The starting design is a 63-residue minibinder that rests two helices against a flavodoxin family protein from Bullifex.

Target sequence: MQACIVIGGKNKDDQGILAVAKALSKGLESQGHSVDIINAYIDNDKKLTFYDYVIVGSSATTAFGGSIPDVISTFLKRCGQVSGKRCLAFVTKGGLRSQKTLSSLMKIMEQEGMYLKYSEVFKNEASALALGKRLNIERNF

Starting binder sequence: NKYKEIALRRLENFVKRKLFHEGKVNYKEAWEEQKKLFKEHYPEFDEEFFEEVYKEFLKKVKQ

Every structure and outcome here is a computed prediction, untested by experiment.

The binder's first helix runs along the target's loop and strand from Tyr115 to Glu120, meeting them with Arg9, Asn13, Lys16, Arg17 and His21. From the same helix, Ile6 and Arg10 reach the target helix spanning Gln99 to Glu110, while Phe20 touches target Leu131 and Arg134. The binder's second helix sets Leu37, Glu40 and His41 against the region around target Ser103, and Tyr42, in the following loop, hydrogen-bonds to target Glu110.

## Variant 1: R10H

Q: What does R10H do to predicted binding?

A: It impairs binding severely. Binder Arg10 hydrogen-bonds to target Ser103, lies against Met106 and forms a salt bridge with Glu110. With histidine, the binder has no reliable placement. A shorter, mostly neutral side chain probably cannot span these partners.

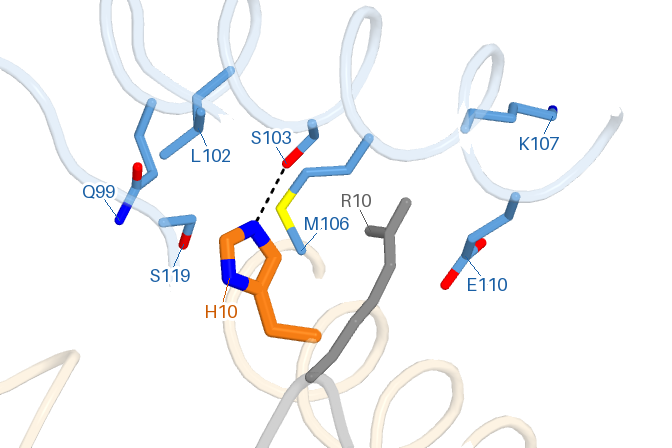
R10H is shown with the old side chain in gray, the new one in orange, and target residues including Ser103, Met106 and Glu110 in blue. In every panel, a dashed line is a polar contact in that particular model; a bond that most other predictions lack is treated as absent in the text.

## Variant 2: H41F

Q: Would H41F count as an affinity-maturing edit?

A: No, it sharply erodes predicted affinity. Phenylalanine keeps the histidine's packing on target Ser103, Ser104 and Lys107 and adds Lys100, but cannot hydrogen-bond to Ser103. Binder Leu37 also loses touch with that serine. Extra packing seems a poor exchange for the polar contact.

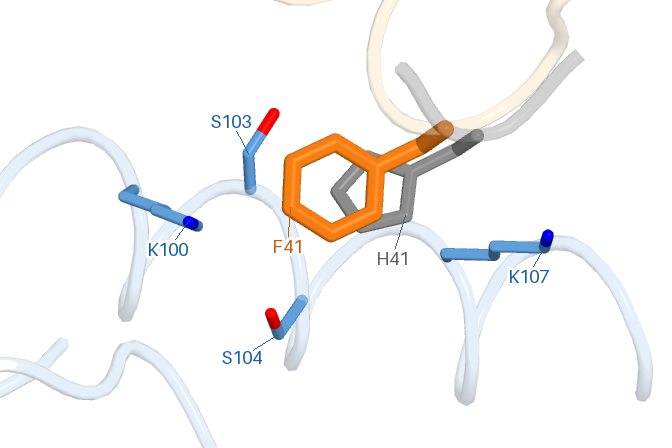
H41F is shown beside target Lys100, Ser103, Ser104 and Lys107.

## Variant 3: K16L

Q: Does predicted binding rise after K16L?

A: Yes, it rises. Binder position 16 gives up a hydrogen bond to the backbone of target Lys117 and stays against Tyr118. Leucine may suit that aromatic ring better, and it removes a positive charge near Lys117. K16L is carried forward in the best design so far.

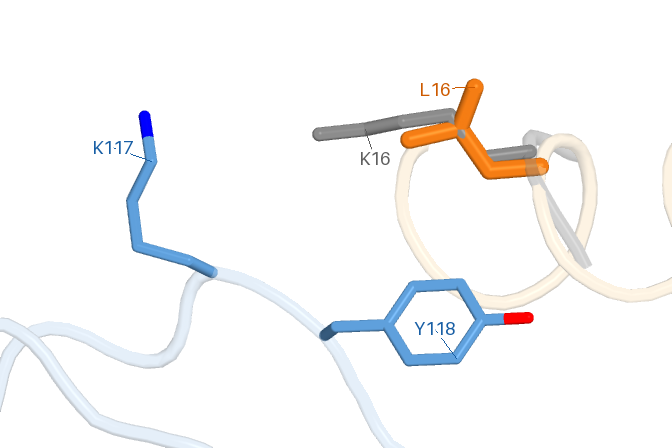
K16L is shown beside target Lys117 and Tyr118.

## Variant 4: R9Q/E40I

Q: For R9Q/E40I, which way does binding move, if at all?

A: Downward: predicted binding deteriorates greatly. Binder Arg9 had rested on target Tyr115, and binder Glu40 had formed a salt bridge with target Lys100. With both replaced, no dependable complex emerges, and the effects of the two edits cannot be separated.

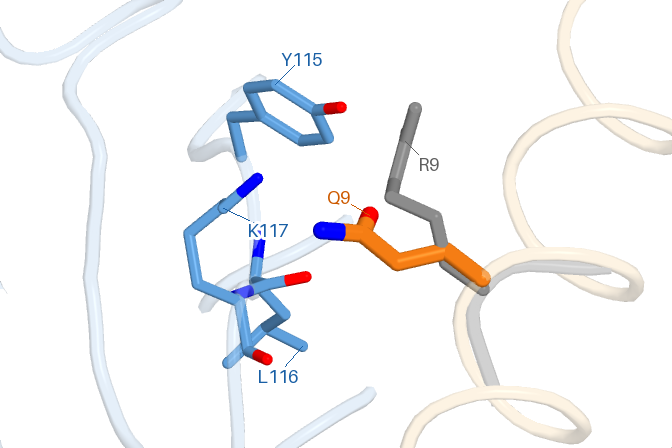
R9Q is shown near target Tyr115, Leu116 and Lys117, with the variant laid onto the earlier design's pose.

## Variant 5: H41Y

Q: True or false: H41Y would boost affinity for the target?

A: False; predicted affinity drops steeply, and the binder's placement becomes uncertain. Tyrosine can hydrogen-bond, but its hydroxyl lies farther out than the histidine nitrogen that met target Ser103. Together with the phenylalanine result, this suggests that larger rings fit poorly here.

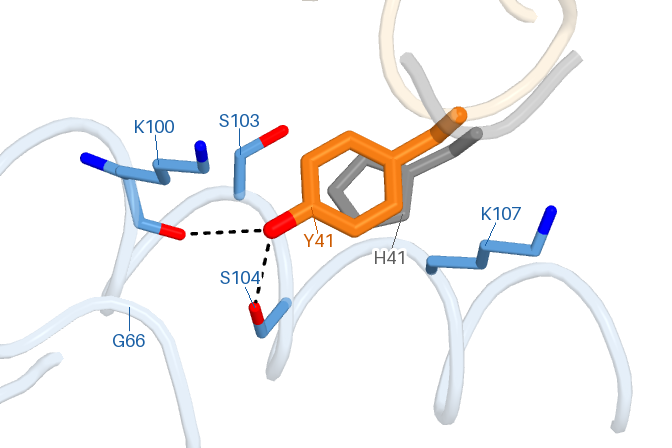
H41Y is shown with target residues including Ser103, Ser104 and Lys107.

## Variant 6: R9V

Q: How does R9V affect binding?

A: It badly impairs predicted binding. Where arginine lay against target Tyr115, valine only grazes Tyr115 and Leu116. Binder Asn13 also loses its hydrogen bond to the target backbone, and binder Phe20 leaves target Leu131, although new contacts form with Gln99 and Ser119. Valine's short reach and poor fit to helices may both contribute.

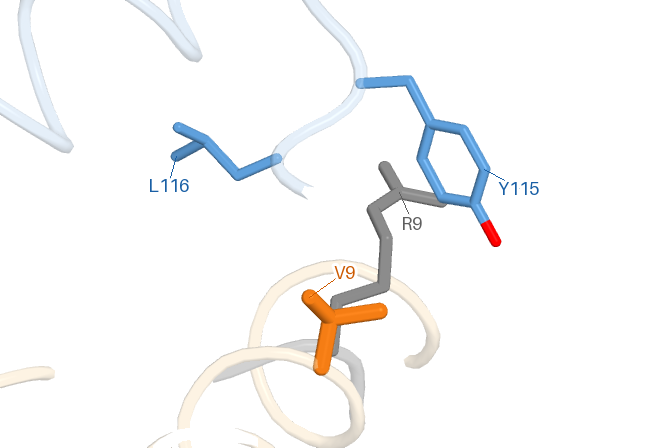
R9V is shown beside target Tyr115 and Leu116.

## Variant 7: R9Y/L37K

Q: Would R9Y/L37K mature the binder's affinity?

A: No, expected affinity erodes heavily, and no convincing bound arrangement is found. Binder Arg9 had touched target Tyr115, while Leu37 had covered target Gln99, Lys100 and Ser103. A new lysine might be repelled by Lys100, but either edit could be responsible.

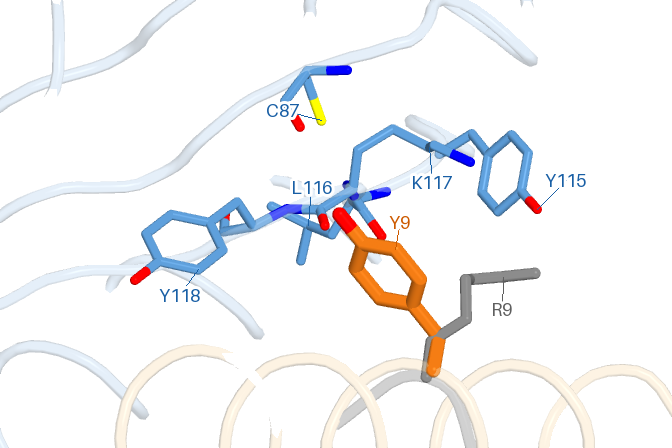
R9Y is shown on the earlier design's pose, near target Tyr115, Leu116, Lys117 and Tyr118.

## Variant 8: R10H/E40Q

Q: Does binding increase after R10H/E40Q?

A: No, modelled binding falls a long way, leaving no trustworthy pose. The edits remove the binder's salt-bridge partners for target Glu110 and Lys100. R10H was already very damaging alone, so this says little about E40Q.

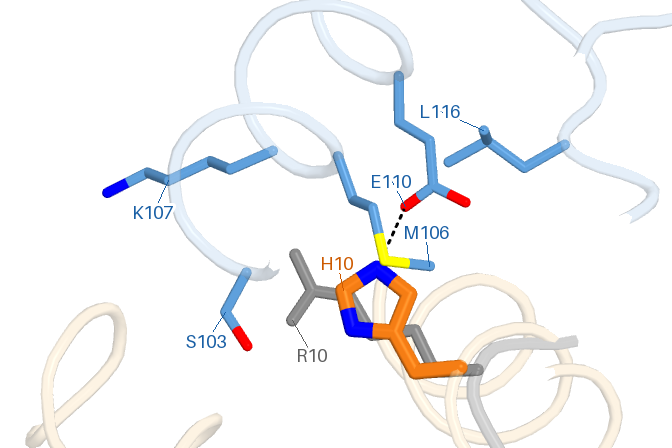
R10H is shown with target Ser103, Met106, Lys107, Glu110 and Leu116.

## Variant 9: N13I

Q: In which direction, if any, does N13I shift binding?

A: Upward: predicted binding improves. Asparagine hydrogen-bonded to the backbone of target Leu116 and touched Lys117 and Tyr118. Isoleucine loses that bond but lies along the whole stretch from Leu116 to Ser119, and binder Arg17 gains packing against Ser119. Broad nonpolar contact appears to be worth more here. N13I joins K16L in the best design so far.

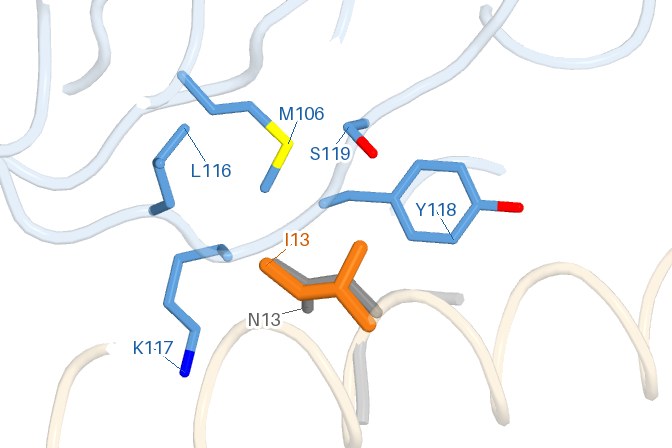
N13I is shown with target Met106 and Leu116 through Ser119.

## Variant 10: F20E

Q: True or false: F20E would raise affinity?

A: False; computed affinity stays about level. Binder position 20 trades packing against target Arg134 for a salt bridge with it, while binder His21 loses its packing on target Glu120. Gains and losses may roughly cancel, and the edit is not kept.

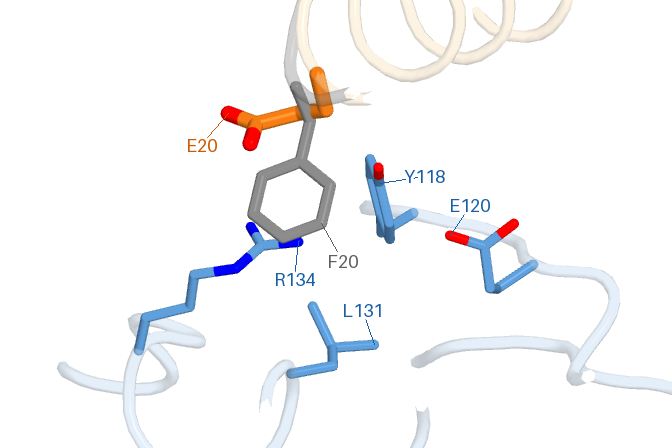
F20E is shown with target Tyr118, Glu120, Leu131 and Arg134.

## Variant 11: I6L

Q: What does I6L do to binding?

A: It leaves predicted binding essentially unchanged. Leucine leans on target Glu110 just as isoleucine did, consistent with their similar size and nonpolar character. The binder keeps Ile6.

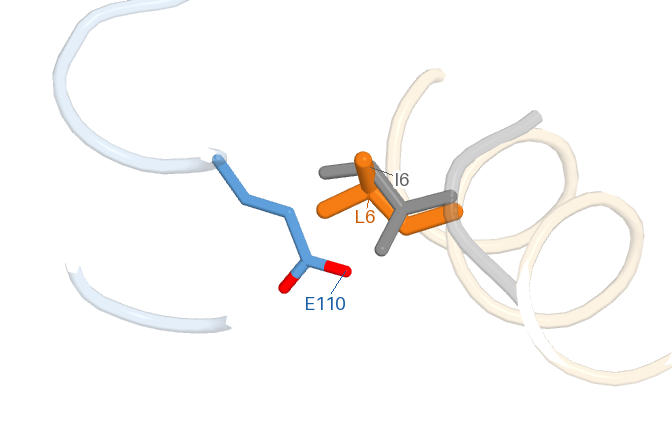
I6L is shown beside target Glu110.

## Variant 12: R9E

Q: Is R9E an affinity-maturing edit?

A: No, predicted affinity erodes drastically. Binder Arg9 sits against target Tyr115 and near the positive Lys117, so reversing its charge might look attractive. Yet with glutamate the binder cannot be placed reliably. Whatever arginine supplies apparently outweighs any repulsion from that lysine.

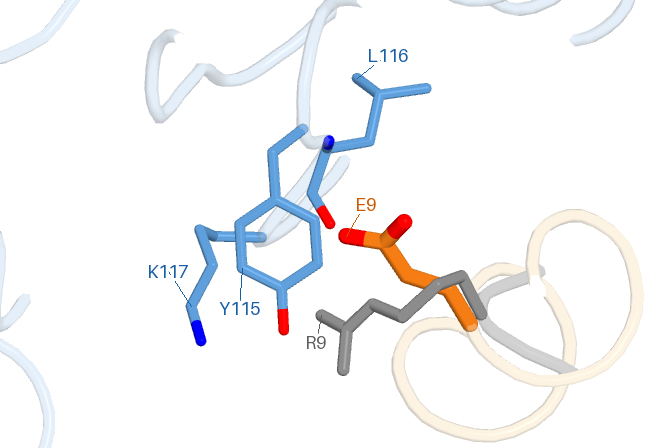
R9E is shown near target Tyr115, Leu116 and Lys117, with the variant superimposed on the earlier design's pose.

## Variant 13: R9Y

Q: Does binding rise with R9Y alone?

A: No, predicted binding falls sharply. Tyrosine keeps the contact with target Tyr115 and removes the like charge near Lys117, while binder Arg17 loses its packing against target Ser119. These small shifts do not explain so large a drop.

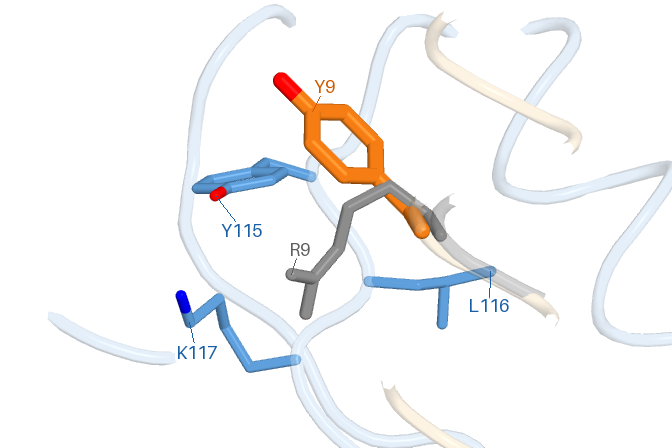
R9Y is shown beside target Tyr115, Leu116 and Lys117.

## Variant 14: R10S/L37T

Q: For R10S/L37T, what is the direction of any change in binding?

A: Downward: modelled binding deteriorates severely, with no well-defined complex. Serine is probably unable to link target Ser103 and Glu110 as binder Arg10 did, and threonine offers less nonpolar surface than leucine to target Lys100 and Ser103. Each edit's share of the loss is unknown.

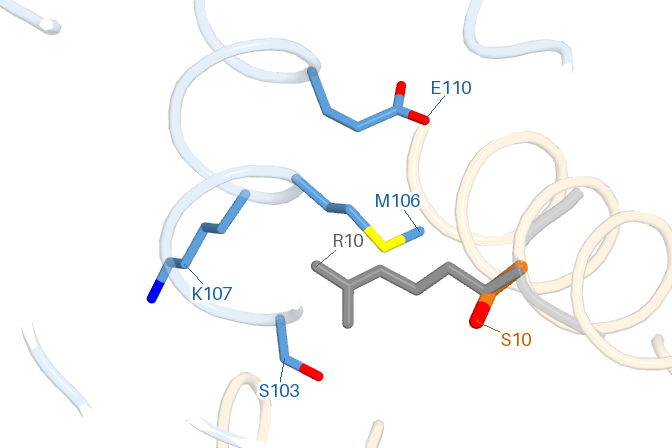
R10S is shown with target Ser103, Met106, Lys107 and Glu110.

## Variant 15: E33L/H41N

Q: True or false: E33L/H41N would strengthen affinity?

A: True, predicted affinity goes up. Binder Asn41 keeps the hydrogen bonds to target Ser103 and Lys107 with less bulk than histidine. Binder Leu37 gains contact with target Gln99, and Tyr42 with Lys107, although binder Arg10 lets go of Met106 and the Ser103 backbone.

Binder position 33 has no consistent target contact before or after. A compact polar residue at 41 may let its neighbours settle closer, but Leu33 could act through the binder's own fold, so neither edit alone gets the credit. Both enter the best design so far.

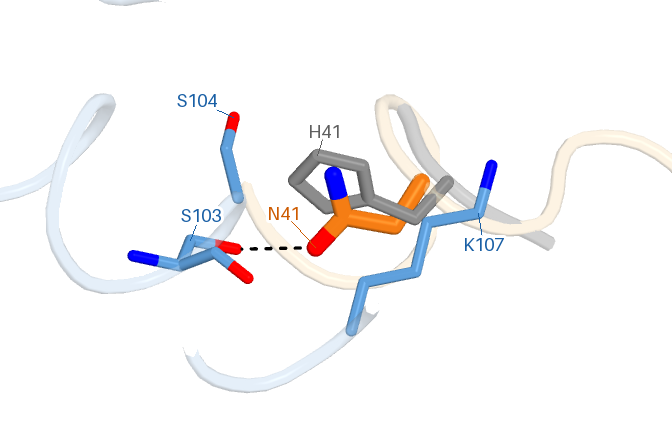
H41N is shown beside target Ser103, Ser104 and Lys107.

## Variant 16: R10M

Q: What effect does R10M have on binding?

A: It greatly impairs predicted binding. Methionine touches target Met106 but loses the hydrogen bond to Ser103 and the salt bridge with Glu110. Binder Tyr42 also loses its bond to Glu110. Binder Arg9 now pairs with that glutamate, evidently without making up the loss. Position 10 seems to need arginine's charged tip as well as its length.

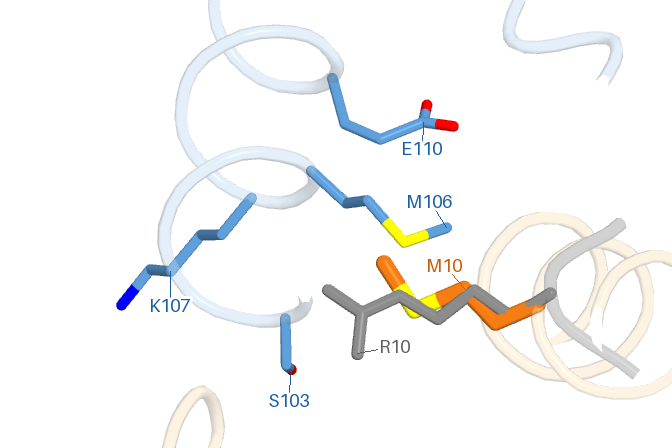
R10M is shown with target Ser103, Met106, Lys107 and Glu110.

## Variant 17: L37V/Y42M

Q: Would L37V/Y42M qualify as affinity maturation?

A: No, computed affinity erodes steeply. Binder Leu37 had covered target Gln99, Lys100 and Ser103, while Tyr42 had touched target Lys107 and hydrogen-bonded to Glu110. Neither replacement holds a lasting contact, and binder Arg17 and Asn41 lose hydrogen bonds to Gln99 and Lys107, respectively. Together, the edits appear to loosen the grip on the target helix.

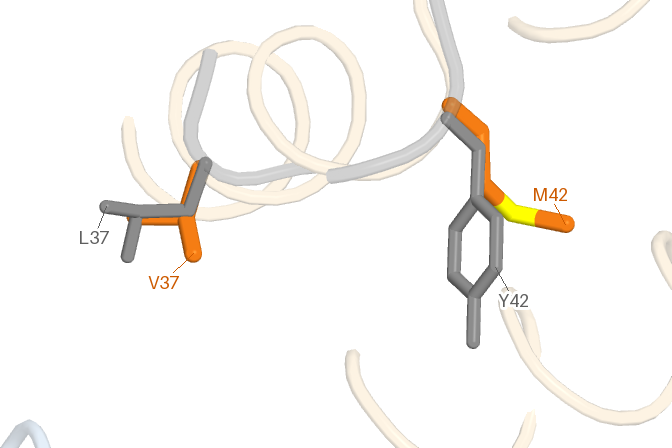
L37V/Y42M is shown with the old binder laid onto the new pose and no target residue near enough to draw.

## Variant 18: F20M

Q: Does F20M make binding rise?

A: No, predicted binding stays roughly flat. Phenylalanine lay against target Leu131 and Arg134, whereas methionine settles on Tyr118. This end of the interface seems to accept alternative contacts. The binder keeps Phe20.

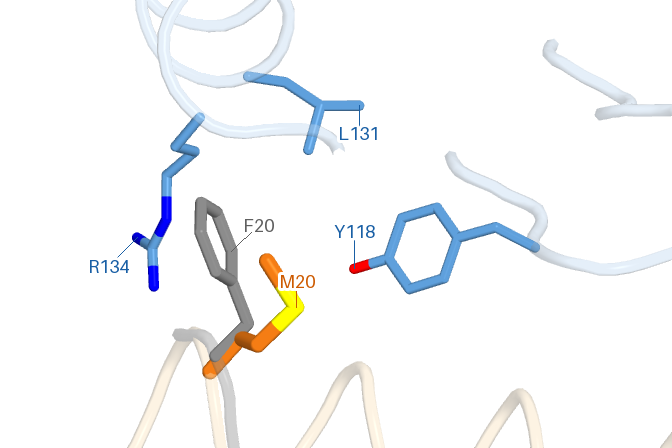
F20M is shown with target Tyr118, Leu131 and Arg134.

## What this target wants

The best design overall carries N13I/K16L/E33L/H41N. It is predicted to bind far better than the starting design, and its interface is modelled with confidence.

Final binder sequence: NKYKEIALRRLEIFVLRKLFHEGKVNYKEAWELQKKLFKENYPEFDEEFFEEVYKEFLKKVKQ

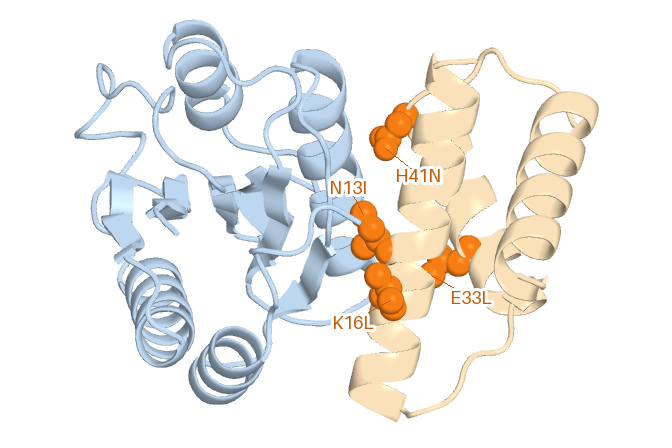
The final complex is shown with the target in pale blue, the binder in pale orange and the side chains of N13I/K16L/E33L/H41N as orange spheres.

Along the target's Leu116 to Ser119 stretch, the predictions favor nonpolar binder residues, Ile13 and Leu16, even at the cost of hydrogen bonds to the backbone. Beside them, binder Arg17 and His21 make polar contacts with target Glu120, though neither was edited.

Against the target helix, the predictions favor specific polar links: binder Arg10 spanning target Ser103 and Glu110, and a compact hydrogen-bonding residue at binder position 41, with asparagine tested only alongside Leu33. Binder Leu37 and Tyr42 look worth keeping, on evidence from paired edits. Binder Arg9 is also strongly favored, although its modest contacts do not reveal why.

Binder positions 6 and 20 tolerate the replacements tried, without gain. The predictions argue against replacing Arg9 or Arg10, putting a larger aromatic ring at 41, or trimming Leu37 and Tyr42 together.